Mutating a minibinder against rhamnan synthesis protein F

The target is rhamnan synthesis protein F from Hyphomicrobiales, or possibly one domain of it: MSSAKRFGVFSTTFARHVAKKLATLTIGGVFVSDGAQRLRRKLAREAAAVKGVGPIAIVAHAYYPELLTEILKQRALLSGAVPLHVTVPHDKREQAEAIVAGSDHVHLHSVPNRGRDVAPFLSLLNAGELDRYDIVLKVHTKRSPHLLDGNIRRKLLFALLFGESNANRRVMNLFADPTVGVVGWGGCYHKNPAYWTDNKARALDLADRMGAGDVARLGFFEGTMFWVRPAALEPLRRLGLAVEDFEAEQGQTDGTLHHALERCFTIAAWSAGYDVLDLGGRVLDAGRPGGPASSGAIRSQPARSAGAVGQPR

The starting binder has 66 residues in three helices: MTKDEFEEMLTEAVNKQDEEMFDDTVEKLKDKISRLFDDGDIDGVFEMATMIASFLYDVLKAADEQ

In silico complex, binder last:
Amino acid sequence: MSSAKRFGVFSTTFARHVAKKLATLTIGGVFVSDGAQRLRRKLAREAAAVKGVGPIAIVAHAYYPELLTEILKQRALLSGAVPLHVTVPHDKREQAEAIVAGSDHVHLHSVPNRGRDVAPFLSLLNAGELDRYDIVLKVHTKRSPHLLDGNIRRKLLFALLFGESNANRRVMNLFADPTVGVVGWGGCYHKNPAYWTDNKARALDLADRMGAGDVARLGFFEGTMFWVRPAALEPLRRLGLAVEDFEAEQGQTDGTLHHALERCFTIAAWSAGYDVLDLGGRVLDAGRPGGPASSGAIRSQPARSAGAVGQPR
Amino acid sequence: MTKDEFEEMLTEAVNKQDEEMFDDTVEKLKDKISRLFDDGDIDGVFEMATMIASFLYDVLKAADEQ
Repeated sequence: MSSAKRFGVFSTTFARHVAKKLATLTIGGVFVSDGAQRLRRKLAREAAAVKGVGPIAIVAHAYYPELLTEILKQRALLSGAVPLHVTVPHDKREQAEAIVAGSDHVHLHSVPNRGRDVAPFLSLLNAGELDRYDIVLKVHTKRSPHLLDGNIRRKLLFALLFGESNANRRVMNLFADPTVGVVGWGGCYHKNPAYWTDNKARALDLADRMGAGDVARLGFFEGTMFWVRPAALEPLRRLGLAVEDFEAEQGQTDGTLHHALERCFTIAAWSAGYDVLDLGGRVLDAGRPGGPASSGAIRSQPARSAGAVGQPR
Repeated sequence: MTKDEFEEMLTEAVNKQDEEMFDDTVEKLKDKISRLFDDGDIDGVFEMATMIASFLYDVLKAADEQ
């Protein structure tokens, strides 16, 4: 799991102390203080004029619908006009409807409980539901059972990703460069081969099927939360995956189709000619030489004829 | 004190399991972030916040692996 030790062995009691202090400083204070939120709203209004970035949306998988209140709060602090697409398991649809009933610009989609957050997102992508957006923020509400407090990891990623979306012109400025395809938090970006875990063979097979075999390598955001251009994920659309292709939910921790696909979002993006960046603007991985124009060239000859084959919605 | 100096001190405190050093460093860090907000230095806040987030994430992962 860990390829490079940042820390030596420490007691569980000490780890809890450290985690509590830093979580209080970040999640409970710095990111959510009234002053910070007022400043973010002011900057979001000023950043609305960032040129070169088109429509945006949030796509959230709500395995735990009660956590939608947190997502709605984050959206409302930035802009309640940003479309929110929620995917939710069929048996939890009524709960989700009740929670979002008072909120505008929310689009609720019932899905089978399969493929965690990955299969629901791909179903929207494949249906063309995301085609109207230049970039989308992909998030989910699933708790991580492998941490001291799985809520801490989620809350931290929300603070970083939502806090930078509309209130911080940094992310919008990054995407003003048309070669930028994915922007996520570099702290959860893994390139060490140990992070293939049991997924290498399956991920590389998927990469070959996407036409990405020559660029396939490891580099992914653990947890699959990031800002992304739907256009950068065109190679994933070519897989034609349906929710039925994913394993039934049984509490799996590794080795399923959605674990392999977790590693494939970035492969798809750099195969399509897009770069993968950290929230601070550092290039984590570069796309194919020639940028997104090379992905257009891939489809150029037969696809240039009348009625371009893409399925507009 | 710079972002890198804070990160170095936090790392040393964790590796020594020195609770007092860690708590003192966190208090200085709180003061620094407060000043950055007061100054409207959004880039500085971003740098500190992402360093703290990365540190916290790494501690949680290390604890999980032990």

The site is largely hydrophobic, with charged residues around it. One stretch of the target, running from a loop into a helix, presents Phe7, Phe10, Phe14, Val18, Leu22 and Leu25, which all three binder helices help to cover. The binder's third helix also reaches the target's Phe31, Leu148, Ile152, Leu156, Leu160 and Trp185, and forms salt bridges with its Arg6, Arg170 and Glu222.

Every structure and every change in binding described here is a computer prediction, with no laboratory measurement behind it. Each variant is made from, and compared with, the best design so far, which we call the parent.

1. Is binding to the target preserved, improved, or reduced following D43Y/F55Y/A63M? Greatly reduced, the prediction says. All three positions lie on the binder's third helix. In the parent, Asp43 pairs with the target's Arg170, Phe55 rests against its Arg6, Phe7 and Leu22, and Ala63 against its Phe10 and Leu148. The variant cannot be placed reliably on the target, so we have no new contacts to inspect. Tyrosine lacks the charge for the Arg170 salt bridge, which may matter, but we cannot apportion blame among three mutations. The starting design remains the parent.

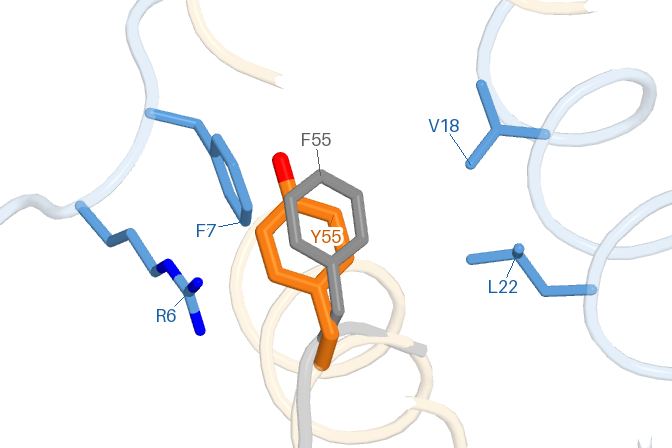
F55Y beside the target's Arg6, Phe7, Val18 and Leu22, with the variant overlaid on the parent's pose; the old side chain is gray, the new one orange and the target's residues blue. Each close-up shows one of several predicted models, with close polar atoms joined by dashes; the text follows the consensus of the predictions, so the two can differ.

2. Does F22L favour binding or disfavour it? It is predicted to disfavour it. Phe22, on the binder's second helix, spreads its ring across the target's Val18, Lys21 and Leu22, whereas leucine reaches only Val18. The binder's Asp23 picks up a salt bridge to Lys21, but its Ile33 loses touch with the target's Leu25. Leucine is still hydrophobic, so the likely shortfall is one of size and shape. We keep the phenylalanine.

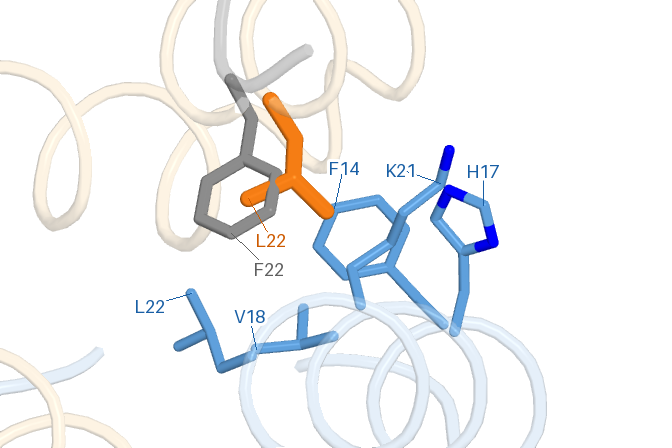
F22L with the target's Phe14, His17, Val18, Lys21 and Leu22.

3. What happens to binding of the target when the binder carries A63H? Predicted binding improves. Near the end of the third helix, Ala63 touches the target's Phe10 and Leu148. Histidine gives up Leu148 but keeps Phe10, extends to Thr12 and Ala15, and hydrogen-bonds to Thr12. A ring that can both pack and form hydrogen bonds plausibly suits this partly polar spot better than a methyl group does. The binder's Val59 also gains contact with Phe10, although its Gln66 loses a hydrogen bond to the backbone of the target's Gly8. This variant becomes the parent.

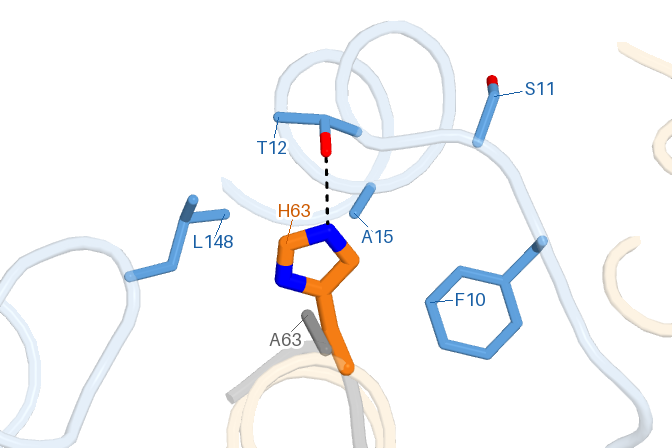
A63H with the target's Phe10, Ser11, Thr12, Ala15 and Leu148.

4. What's the binding outcome of F22H? A large predicted reduction. The parent's Phe22 covers the target's Val18, Lys21 and Leu22, and with histidine in its place no dependable bound arrangement emerges. Histidine is aromatic, but smaller and much more polar. Taken with the leucine result, this suggests that the patch wants a side chain that is both broad and nonpolar. The mutation is dropped.

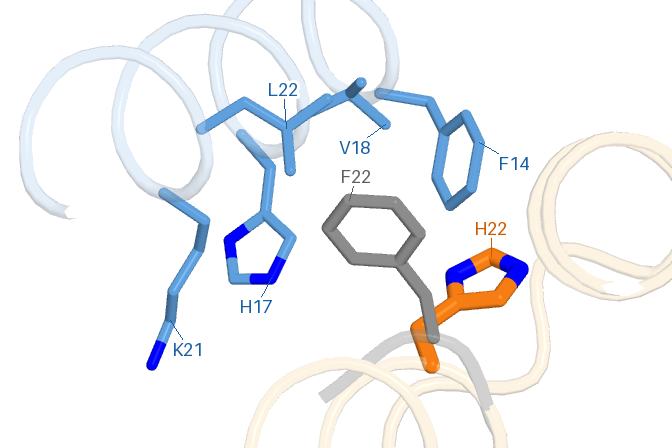
F22H, overlaid on the parent's pose, near the target's Phe14, His17, Val18, Lys21 and Leu22.

5. How would you characterise the impact of S34E/A49F/D64A on the bound state? The modelled bound state is strongly destabilised, and the binder shifts on the target. On the second helix, Ser34 has no lasting contact, while Glu34 hydrogen-bonds to the target's Asn151 and lies against Lys155. On the third, Ala49 touches the target's Phe31, but Phe49 meets Ile152 instead. Asp64 sits against the target's His146 and Leu147 and hydrogen-bonds to the backbone of Leu147 and Leu148; alanine retains none of this. Losing that anchor could let the binder slide, though the three mutations cannot be judged separately here. The parent is unchanged.

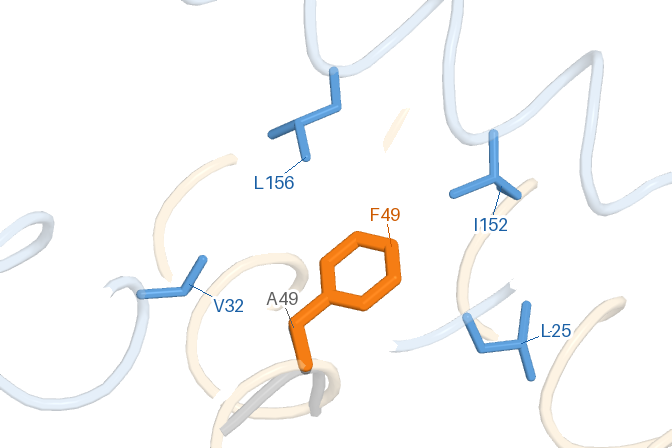
A49F with the target's Leu25, Val32, Ile152 and Leu156, the parent being overlaid on the variant's pose.

6. Is binding preserved, improved, or reduced following A49F alone? Improved, according to the prediction. Where the binder's alanine touches only the target's Phe31, phenylalanine reaches Thr26, Phe31, Ala159, Leu160 and Glu164. The binder's Phe37 also comes to rest on Phe31. The ring appears to fill a mostly nonpolar space that alanine leaves open. The previous variant's loss therefore probably comes from its other mutations, or from the combination. A49F joins A63H in the parent.

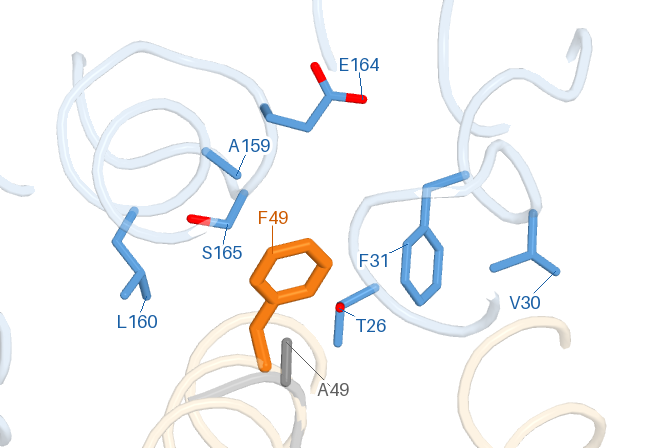
A49F among the target's Thr26, Val30, Phe31, Ala159, Leu160, Glu164 and Ser165.

7. Does V26Y favour binding or disfavour it? It strongly disfavours it in the model. Val26, on the binder's second helix, only grazes the target's Lys21, Leu22 and Leu25. Tyrosine packs against Lys21 and Leu25 and hydrogen-bonds to the Lys21 backbone, while far away the binder's Asp64 loses contact with the target's His146. These contacts do not explain so large a fall, and they warn us that a side chain can touch more of the target without helping the design. Valine stays.

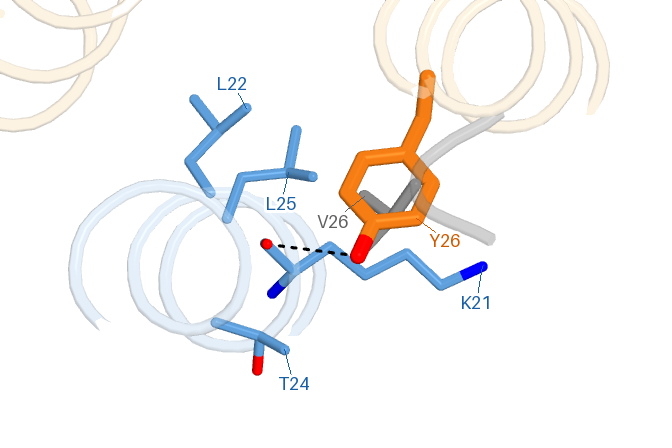
V26Y with the target's Lys21, Leu22, Thr24 and Leu25.

8. What happens when the binder carries A53S? Predicted binding deteriorates sharply. Ala53, in the middle of the third helix, nestles against the target's Leu160 and Trp185. With serine the binder moves, and the new side chain merely brushes the target's Thr26. The binder's Leu29 comes off the target's Leu25, and its Phe37 off Phe31 and Ala36. Serine adds just one oxygen atom, but a hydroxyl is costly to bury without a hydrogen-bond partner, which may be the trouble here. We retain the alanine.

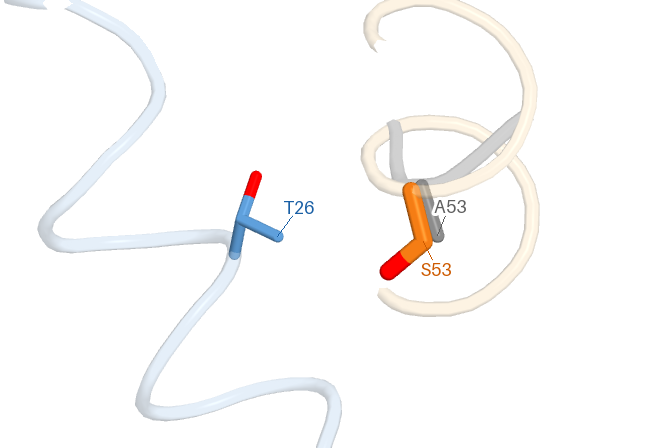
A53S and the target's Thr26, with the parent overlaid on the variant's pose.

9. What's the binding outcome of F55Y by itself? A steep predicted reduction. The binder's Phe55 lies against the target's Arg6, Phe7 and Leu22, and the tyrosine variant yields no trustworthy placement. The added hydroxyl may be hard to accommodate in this particular parent, but we have no reliable contacts to show why. The parent stands.

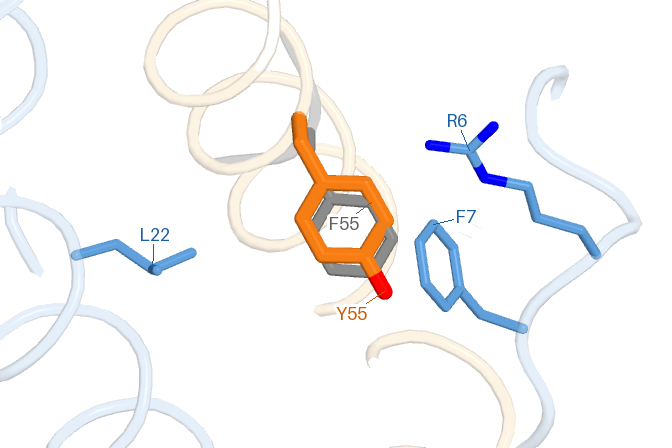
F55Y with the target's Arg6, Phe7 and Leu22.

10. How would you characterise the impact of K30L on the bound state? It is predicted to be greatly destabilised. Lys30, on the binder's second helix, packs against the target's Leu25, so leucine might seem a natural fit, yet the variant's position on the target becomes uncertain. Lysine offers a long, flexible hydrocarbon stem with a charged tip that can stay in water, and a short, branched side chain may be unable to do the same job. Lysine is kept.

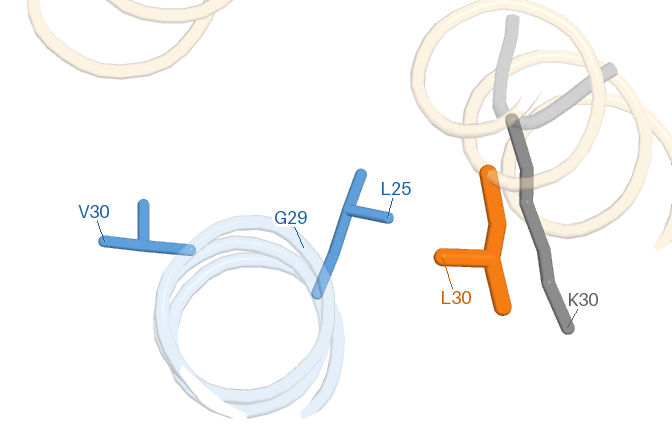
K30L with the target's Leu25, Gly29 and Val30.

11. Is binding preserved, improved, or reduced following F22H, now that the parent carries Phe49? Greatly reduced, again as a prediction. The binder's Phe22 still lies on the target's Val18, Lys21 and Leu22, and the histidine variant again finds no convincing way to sit. Extra packing on the third helix apparently cannot make up for a polar ring on the second. The mutation is set aside.

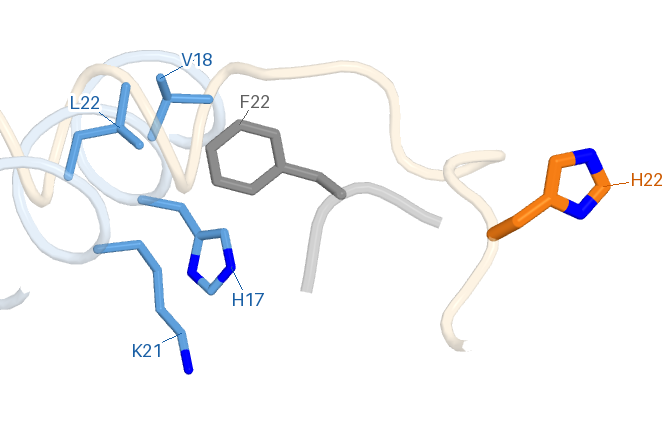
F22H, overlaid on the parent's pose, beside the target's His17, Val18, Lys21 and Leu22.

12. Does E19Y/I42S/F55Y favour binding or disfavour it? The prediction is that it favours it. At the start of the binder's second helix, Glu19 touches only the target's His17, whereas Tyr19 also covers Phe14. At the start of the third, Ser42 preserves isoleucine's contacts with the target's Leu39 and Leu43 and its backbone hydrogen bond to Asn166, and exchanges packing on Arg169 for a hydrogen bond to it. Tyr55 meets the same Arg6, Phe7 and Leu22 as phenylalanine does. The added aromatic packing and hydrogen bond are both plausible contributors, but neither is tested alone. Since F55Y on its own does badly in the same parent, its effect seems to depend on its companions. All three mutations pass into the new parent.

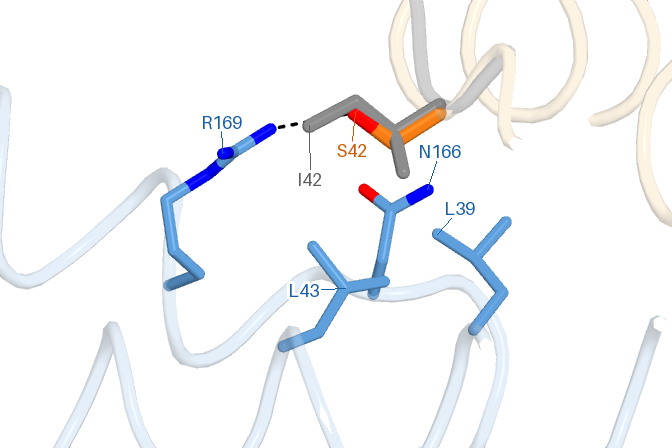
I42S with the target's Leu39, Leu43, Asn166 and Arg169.

13. What happens to binding when the binder carries Y19R/Y57W/L60V? It is expected to deteriorate. The binder's Arg19 keeps contact with the target's His17 but lets go of Phe14. On the third helix, Trp57 retains tyrosine's packing on the target's Arg153, Trp185 and Cys188 and adds Leu157, but loses the hydrogen bond to Glu222. Val60 touches the target's Leu148 and Ile152, as leucine does, with a shorter side chain. The binder's first helix also sheds contacts with the target's Phe7, Gly8 and Phe14. Any of these changes could contribute, and none of the mutations is carried forward.

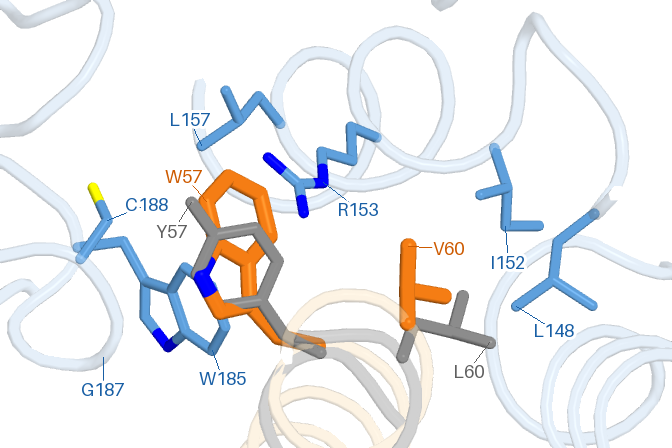
Y57W/L60V with the target's Leu148, Ile152, Arg153, Leu157, Trp185 and Cys188.

14. What's the binding outcome of F22H in the present parent? A large reduction is predicted. Here the binder's Phe22 spans the target's Phe14 as well as Val18, Lys21 and Leu22. With histidine the binder adopts a different pose, in which residue 22 has no consistent contact with the target. Seeing the same loss in different parents strengthens the inference that this ring helps hold the binder in place. Phe22 stays.

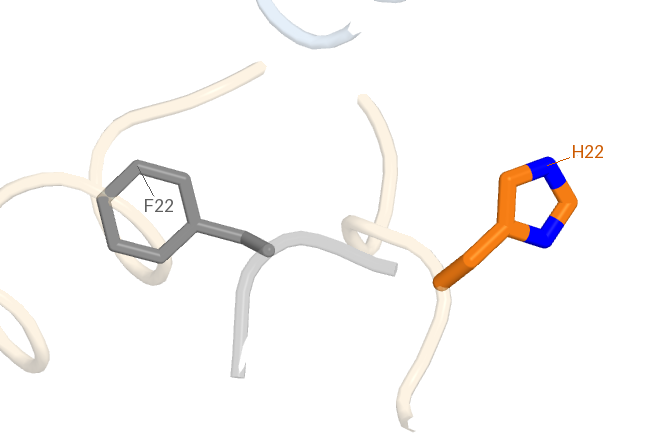
F22H, with the parent overlaid on the variant's pose and no target residue near enough to draw.

The best design overall is variant 12, which differs from the start by E19Y/I42S/A49F/F55Y/A63H. Its interface is modelled with confidence, and its predicted binding is far better than that of the starting design.

Its sequence is: MTKDEFEEMLTEAVNKQDYEMFDDTVEKLKDKISRLFDDGDSDGVFEMFTMIASYLYDVLKAHDEQ

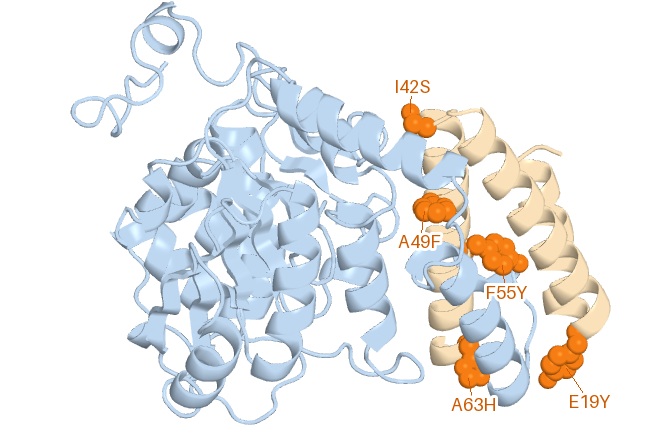
The whole final complex, with the target pale blue, the binder pale orange and the side chains that differ from the start as orange spheres.

So what does this target want from a binder? The predictions favour a broad, nonpolar ring at binder position 22 over the target's Val18, Lys21 and Leu22, and a small nonpolar residue at 53 against its Leu160 and Trp185. They favour phenylalanine at 49 beside the target's Phe31, and histidine at 63, where it can pack on Phe10 and hydrogen-bond to Thr12. Tyr19, Ser42 and Tyr55 are supported only as a set.

The final model also places the binder's Ile52, Leu56, Val59 and Leu60 on hydrophobic target surface. Around them, the binder's Glu7 and Asp58 pair with the target's Arg6, Asp43 with Arg170, and Tyr57 and Lys61 with Glu222, while Asp64 holds the Leu147 backbone. None of these is mutated alone, so their individual worth is less certain.

The predictions argue against leucine or histidine at 22, tyrosine at 26, leucine at 30, serine at 53, and tyrosine at 55 without its companions. They favour added bulk where there seems to be room for it, and polar groups where the target offers a partner.